Side-chain replacements in a minibinder against a Pseudomonas FtsK gamma domain-containing protein

The target, all or part of an FtsK gamma domain-containing protein from Pseudomonas, had the sequence: MSIEKCREEFERTNGRDHRRQPPKGTNYIDPMAQADWESFKKGWDQCREALEQSTVSPEVQAMLSFFEAGEAEEIRMAEAFVRESERCSISALQRKFKIGYNRACRLMDRLVALKVVSPIDTEGRRTVLPEQVKP

The starting design, a 72-residue minibinder, had the sequence: SNLSKPEQLEILLEKARNNIREYKRIVREFEAKVKRKGGKVPEEEKDDVAAKKSRLLQTNRRYLTRILRLLQ

Backbone model:
């Protein structure tokens, strides 16, 4: 995973202000966002290094791959549910997948990032977005 | 607990292995059931299986996070 993908994942999951300092654009203006980023990146780098160095590394790598595949499947199921049912509320996800509020919120954030569901509007509504055709 | 880091790591690895094994078992049994019933499985049962899989994934994320911390 590249540093750019690492930063994209951080910003998707971190709730702070992600504006960056001009002219370089390497650091966040908000020092709390910068501290959070440094901690996130350190953990990510350490995970990558641990996977490369240890006799348990192939097993841990397989476990991580298994986790990623399971997460991807869960997201695909959520997308299918939302498109088929036209229901895209947190409570609909909670009922369908029998998950708690926080997990449903994270799942919804993923659906918004994937442009399956619109960001919440000024009236508190979400809508199911048209399926996009990739070139 | 007074467990050493290597002992803690081995316990977490075994828990993660068991968790993955259970996940794979649930998948295999559900797929076999779908095949036997020609795809006619109630939606509620599909939801129950999805919920079990989701809980196992969440638990395994916690184990893997702890494993990676111990490997530092």
């Amino acid at each position: 995973m590249s540093i750019e993908k690492c930063r994209e994942e951080f910003e998707r999951t971190n709730g702070r202000d992600h504006r960056r300092q001009p002219p370089k654009g390497t650091n966040y203006i908000d020092p709390m966002a910068q501290a959070d980023w440094e901690s996130f990146k350190k953990g990510w780098d350490q995970c990558r290094e641990a996977l490369e160095q240890s006799t348990v590394s192939p097993e841990v790598q397989a476990m991580l791959s298994f986790f990623e595949a399971g997460e991807a499947e869960e997201i695909r199921m959520a997308e299918a549910f939302v498109r088929e049912s036209e229901r895209c509320s947190i409570s609909a996800l909670q009922r369908k997948f029998k998950i708690g509020y926080n997990r449903a919120c994270r799942l919804m954030d993923r659906l918004v990032a994937l442009k399956v569901v619109s960001p919440i509007d000024t009236e508190g509504r979400r809508t199911v977005l048209p399926e996009q055709v990739k070139p | 607990s007074n467990l050493s880091k290597p002992e803690q790591l081995e316990i977490l690895l075994e828990k993660a292995r068991n968790n993955i094994r259970e996940y794979k078992r649930i998948v295999r049994e559900f797929e076999a059931k779908v095949k036997r019933k020609g795809g006619k499985v109630p939606e509620e049962e599909k939801d129950d299986v999805a919920a079990k899989k989701s809980r196992l994934l969440q638990t395994n994320r916690r184990y893997l996070t702890r494993i990676l911390r111990l490997l530092q």

The site combined a hydrophobic helical surface, formed by target V60, M63, L64, F66 and F67, with charged surroundings: acidic E59, E71, E73 and E74, and basic K96, K98, R103 and R106. The binder's first helix lay against target M63 and F66, while its second ran from the two lysines, past the arginines, to the hydrophobic surface. All structures and binding outcomes described here were computed, and none was measured. Each variant was made from, and compared with, the running best, initially the starting design.

The first variant combined D47E and S54A, and predicted affinity fell sharply. On the second helix, binder D47 had formed a salt bridge with target K96, and binder S54 a hydrogen bond with target E74. Glutamate kept the charge but lengthened the side chain, while alanine removed the hydroxyl. The variant could not be placed reliably, and either change may have contributed.

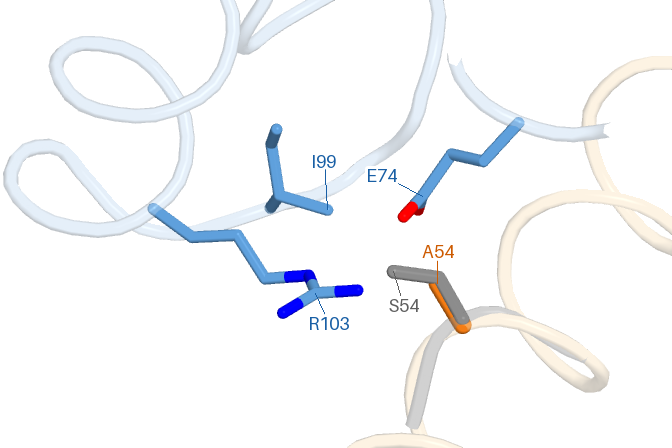
S54A overlaid on the earlier pose near target E74, I99 and R103, with the old side chain gray, the new one orange and target residues blue. These views use one predicted model apiece and draw its polar contacts as dashes; a bond that most other predictions lack is treated as absent in the text.

R17P, E43D and I67K together had a strongly negative predicted effect. Binder R17 and E43 had formed salt bridges with target E59 and K96, respectively, and binder I67 had grazed target V60. No dependable pose emerged, but proline would remove a charge pair and could distort the first helix, aspartate has a shorter reach, and lysine suits a hydrophobic neighbour poorly.

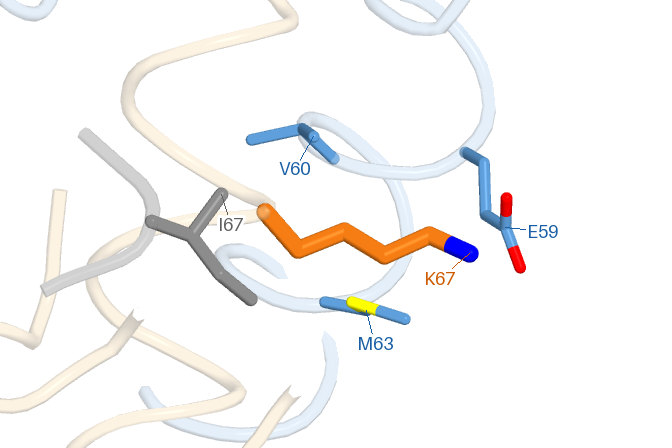
I67K overlaid on the earlier pose, with target E59, V60 and M63.

With I20E, A51P and R55D, predicted affinity was lower. Binder I20 had rested against target M63 and F66, and binder A51 against target K98, whereas binder R55 had no lasting partner. The new arrangement was uncertain; a carboxylate on the hydrophobic surface and a proline within the second helix were both plausible liabilities.

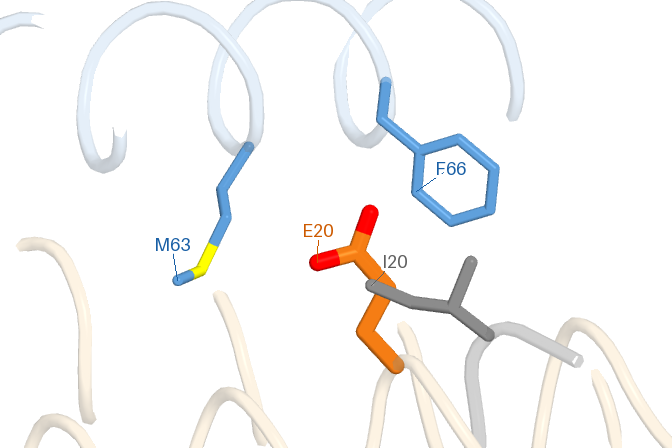
I20E beside target M63 and F66.

The pair D47E and D48R was predicted to impair binding. The binder's adjacent aspartates had paired with target K96 and K98. Arginine at position 48 would turn attraction to that second lysine into repulsion, a reasonable explanation, although the modelled complex was too uncertain to confirm it.

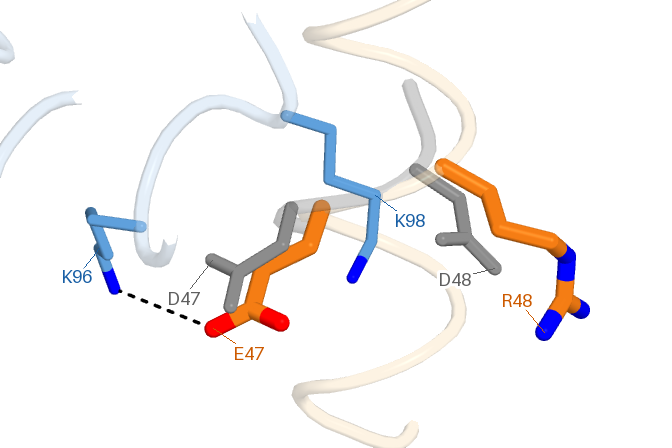
D47E and D48R with target K96 and K98.

After S54F and R61I, predicted affinity fell. Binder R61 had lain against target F67, close to the like charges of target R103 and R106. Isoleucine would relieve that repulsion but might sacrifice packing, and a bulky phenylalanine could not reproduce the serine's hydrogen bond to target E74. No trustworthy pose was available to weigh these effects.

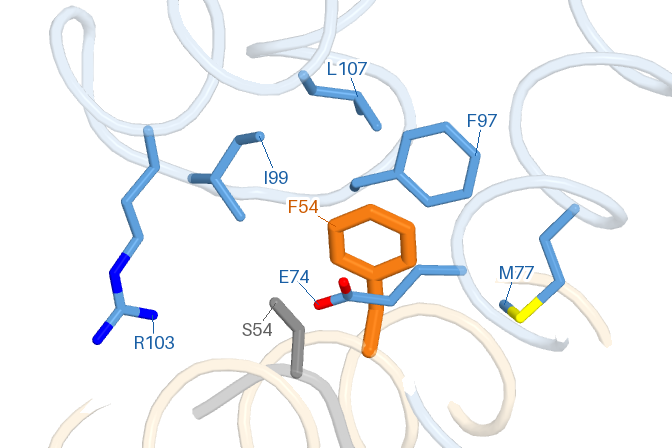
S54F among target E74, M77, F97, I99 and R103.

I20K, D47E and R66Q left predicted affinity about the same, and were not kept. The binder shifted: its residue 20 now met target F66 and F67 instead of M63 and F66, presumably through lysine's hydrocarbon stem. Binder E47 retained the salt bridge to target K96, and position 66 of the binder remained without a steady partner. Binder R17 replaced L13 against target M63, and binder L57 replaced R61 against target F67, so gains may have balanced losses. Evidently D47E could be tolerated, which cast suspicion on its earlier companions.

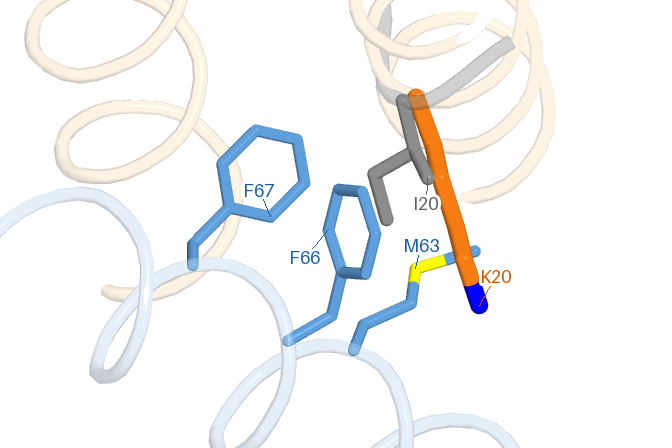
I20K with target M63, F66 and F67, the old binder overlaid on the new pose.

The next variant carried V27A, Q58D and L71Q, and predicted affinity rose. Binder Q58 had simply rested against target R103; aspartate kept that contact and added salt bridges to R103 and R106. The backbone of binder S54 also gained a hydrogen bond to target R103, and binder L57 reached target F67. Binder position 27 made no steady contact and position 71 only glancing ones, before or after. Charge pairing with the arginines was therefore the likeliest cause, though it was not isolated. All three replacements entered the running best.

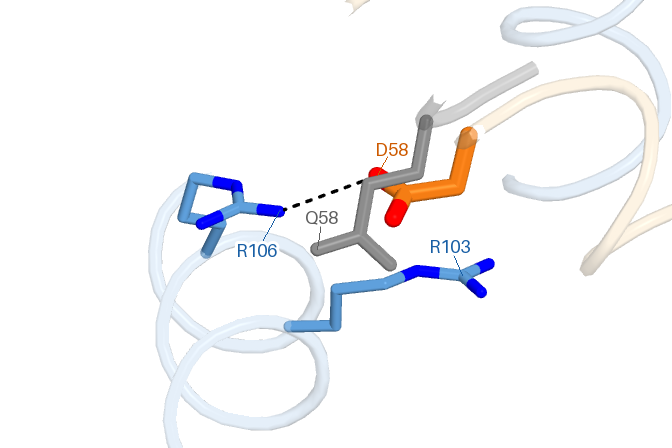
Q58D with target R103 and R106.

Introducing I20K, L57K and D58R made predicted affinity much lower. Binder R58 set a positive charge beside target R103, and the aspartate's salt bridges disappeared. Binder L57 had covered target F67, G70 and E71, of which lysine kept only F67, while binder K20 again met target F66 and F67. Hydrogen bonding between binder S54 and target R103 was also lost. Since I20K had been tolerated once, the charge reversal and reduced packing seemed the stronger suspects.

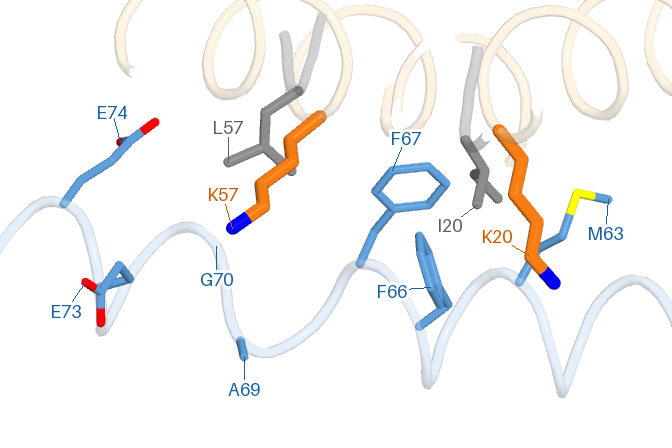
L57K and I20K near target M63, F66, F67 and G70.

For D47Y, A51W and S54T, the predicted effect was strongly negative. Binder Y47 touched target K96 without the former salt bridge, and binder T54 kept the backbone hydrogen bond to target R103 but lost the side-chain bonds to E74 and R103. Binder W51 spread across target F97, K98 and I99, where alanine had met only K98. The added aromatic surface apparently could not compensate for the lost polar interactions.

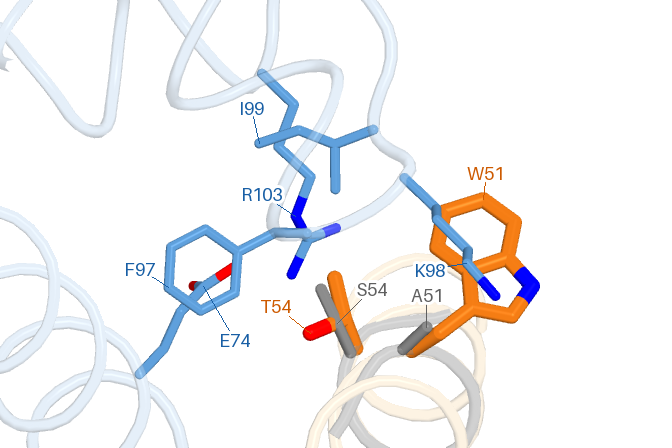
S54T and A51W with target E74, F97, K98, I99 and R103.

D48P, A51E and L68M were together predicted to impair binding. Proline removed the salt bridge from binder position 48 to target K98 and may have strained the helix. Binder E51 lay against that lysine, as alanine had, without supplying a substitute bridge. Binder M68 kept contact with target L64 and added V56, but any benefit was apparently outweighed.

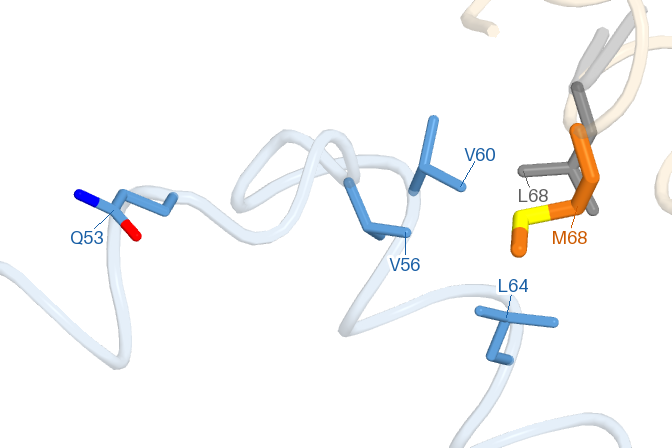
L68M with target Q53, V56, V60 and L64.

With Y23K and Q71L, predicted affinity was essentially unchanged, and the running best stood. Binder K23 lay against target F66 as tyrosine had, the restored binder L71 only brushed target V60, and binder L57 gained contact with target E74. This suggested that neither the ring at position 23 nor the glutamine at 71 was essential.

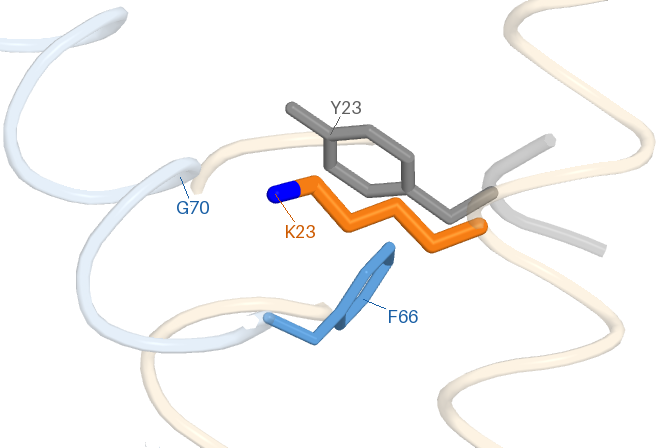
Y23K beside target F66 and G70.

E43I with L64K caused predicted affinity to fall steeply. Binder L64 had nestled among target M63, L64 and F67, and binder E43 had paired with target K96. The variant had no convincing pose. Burying a lysine in that hydrophobic patch would probably be costly, although the loss of the acid may also have mattered.

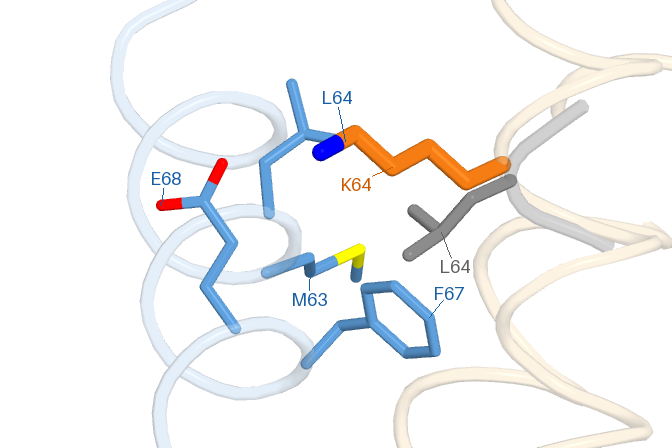
L64K overlaid on the earlier pose, with target M63, L64, F67 and E68.

The combination of L13F, D58G and L68K was predicted to impair binding severely. Binder L13 and L68 had contacted target M63 and L64, respectively, and the new contacts could not be established. Glycine would forfeit the salt bridges to the target arginines and favor a helix less, while phenylalanine might crowd its site and lysine would bring charge to a nonpolar one.

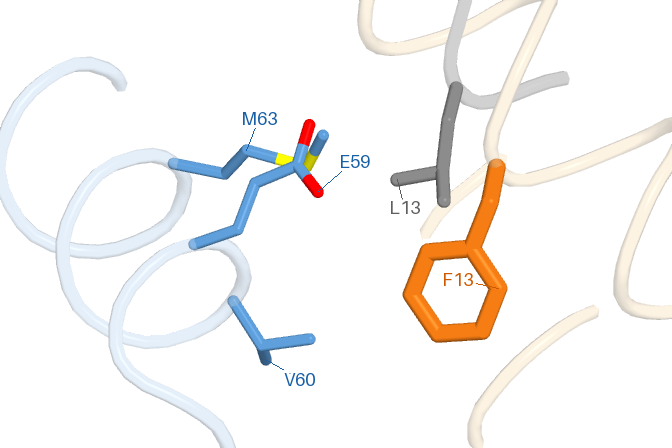
L13F near target E59, V60 and M63.

R17I, D58Q and L68S gave a far lower predicted affinity. No reliable placement was found, but the replacements removed the charges that had paired with target E59, R103 and R106, along with the leucine that had covered target L64. The starting design had adopted a defined pose with Q58, so that reversion alone seemed an incomplete explanation.

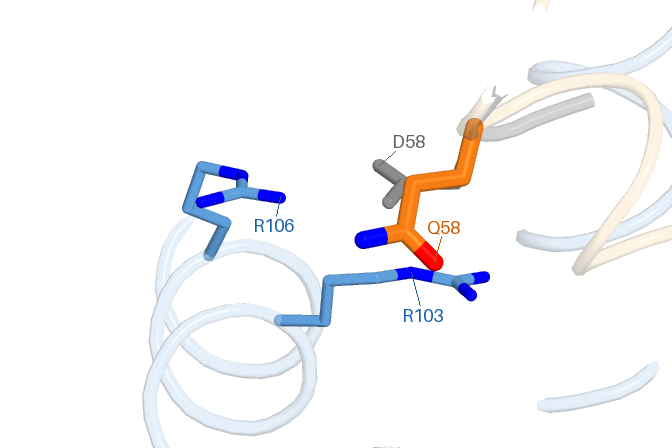
D58Q overlaid on the earlier pose, with target R103 and R106.

When K24Y, A51Q and S54Y were combined, the predicted effect was large and negative. Binder K24 had leaned on target F66, binder A51 on target K98, and binder S54 had hydrogen-bonded to target E74 and R103. The pose was unresolved. As every variant altering position 54 had fared worse, that site may have room only for a small polar side chain.

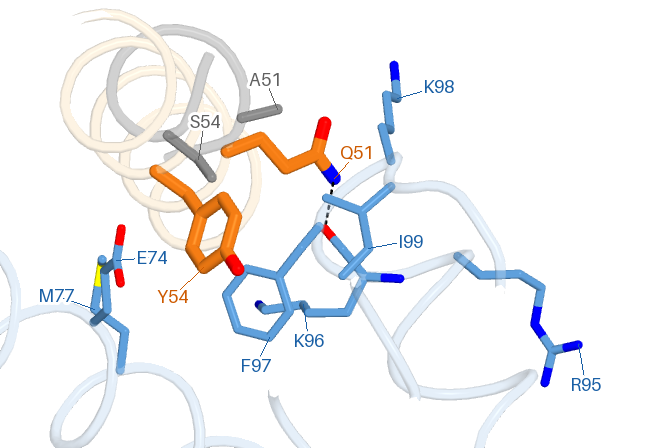
S54Y and A51Q among target E74, M77, F97, K98 and I99.

Following R17N and L57M, predicted affinity fell markedly. Asparagine could not preserve the salt bridge from binder R17 to target E59, and flexible methionine may have fitted less well than leucine over target F67, G70 and E71. Without a credible model of the complex, the size of the loss remained unexplained.

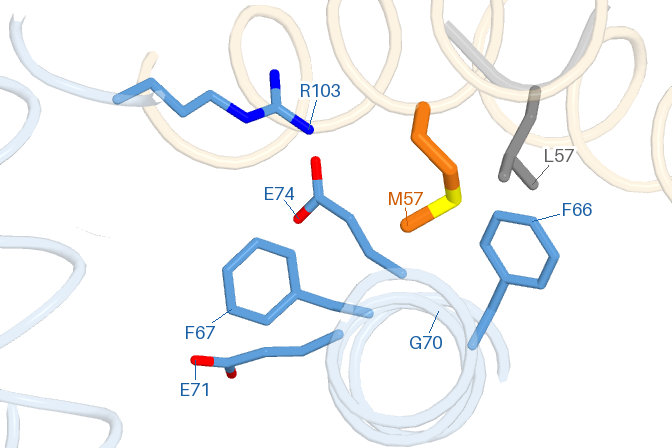
L57M with target F66, F67, G70, E71 and E74.

The replacements L13V and I20V had a strongly negative predicted effect. Binder V13 only skimmed target E59, V60 and M63, where leucine had packed against M63, while binder V20 still contacted target M63 and F66. Both positions stayed hydrophobic, so the loss may have reflected shorter reach, or valine's weaker preference for helices.

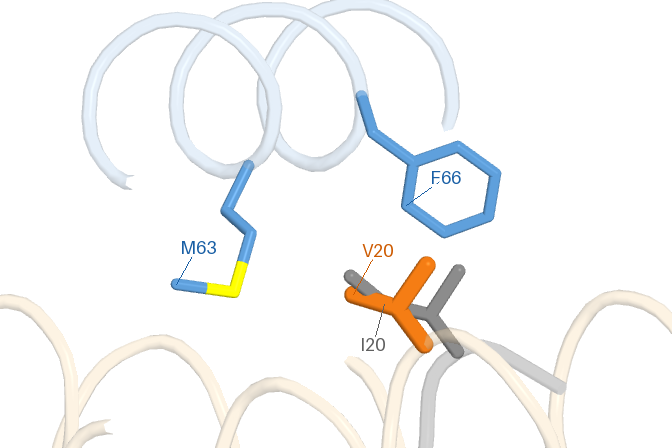
I20V beside target M63 and F66.

V49T and N60L were predicted to improve binding, and both entered the running best. Binder N60 had only grazed target M63 and F67, whereas leucine settled against F66 and F67. Binder Y23 gained a hydrogen bond to target E73 and binder A50 met target F97, although binder R61 came near the like charge of target R103. Position 49 made no steady contact in either form, so covering the aromatic rings was the more probable source of the gain, though it was not tested alone.

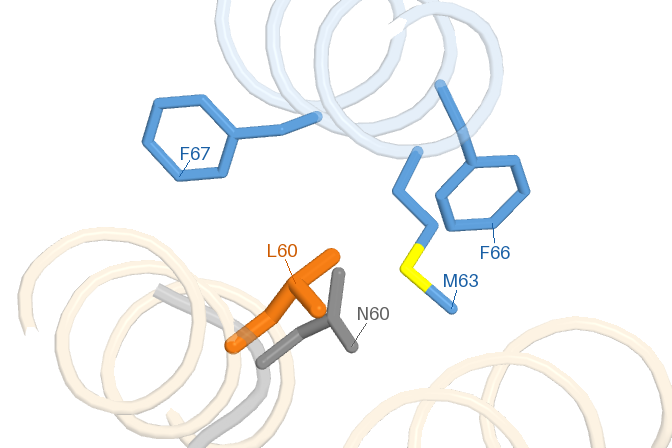
N60L with target M63, F66 and F67.

That variant was the best overall, carrying V27A, V49T, Q58D, N60L and L71Q. Its predicted affinity was far higher than that of the starting design, and its interface was modelled with confidence. Its sequence was: SNLSKPEQLEILLEKARNNIREYKRIAREFEAKVKRKGGKVPEEEKDDTAAKKSRLLDTLRRYLTRILRLQQ

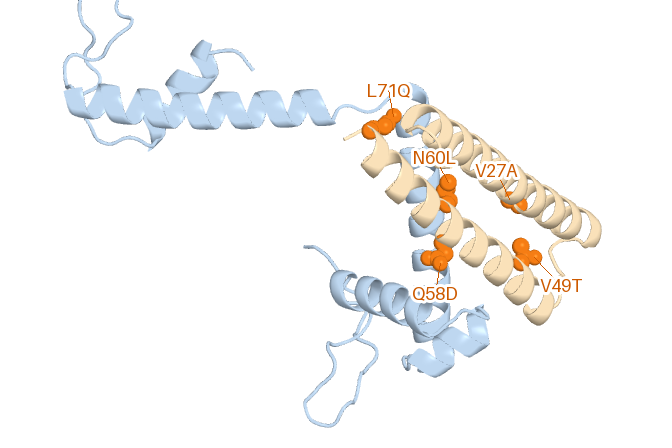
The final complex, with the target pale blue, the binder pale orange and side chains that differ from the start as orange spheres.

Overall, the predictions favored a binder that covered target M63, L64, F66 and F67 with sizeable aliphatic side chains: leucine at binder positions 13, 57, 60, 64 and 68, and isoleucine at 20. Around this core they favored complementary charges, with binder D58 facing target R103 and R106, binder E43, D47 and D48 facing target K96 and K98, and binder R17 and K53 facing target E59 and E73. Small residues suited the middle of the second helix, where binder A51 met target K98 and binder S54 linked target E74 and R103.

Because replacements always came in groups, each single-position preference remained an inference. With that caution, the predictions argued against shortening or charging the hydrophobic core (lysine at 20 was tolerated once, in a shifted pose), removing or reversing the paired charges, replacing serine at 54, enlarging alanine at 51, and placing proline in either helix.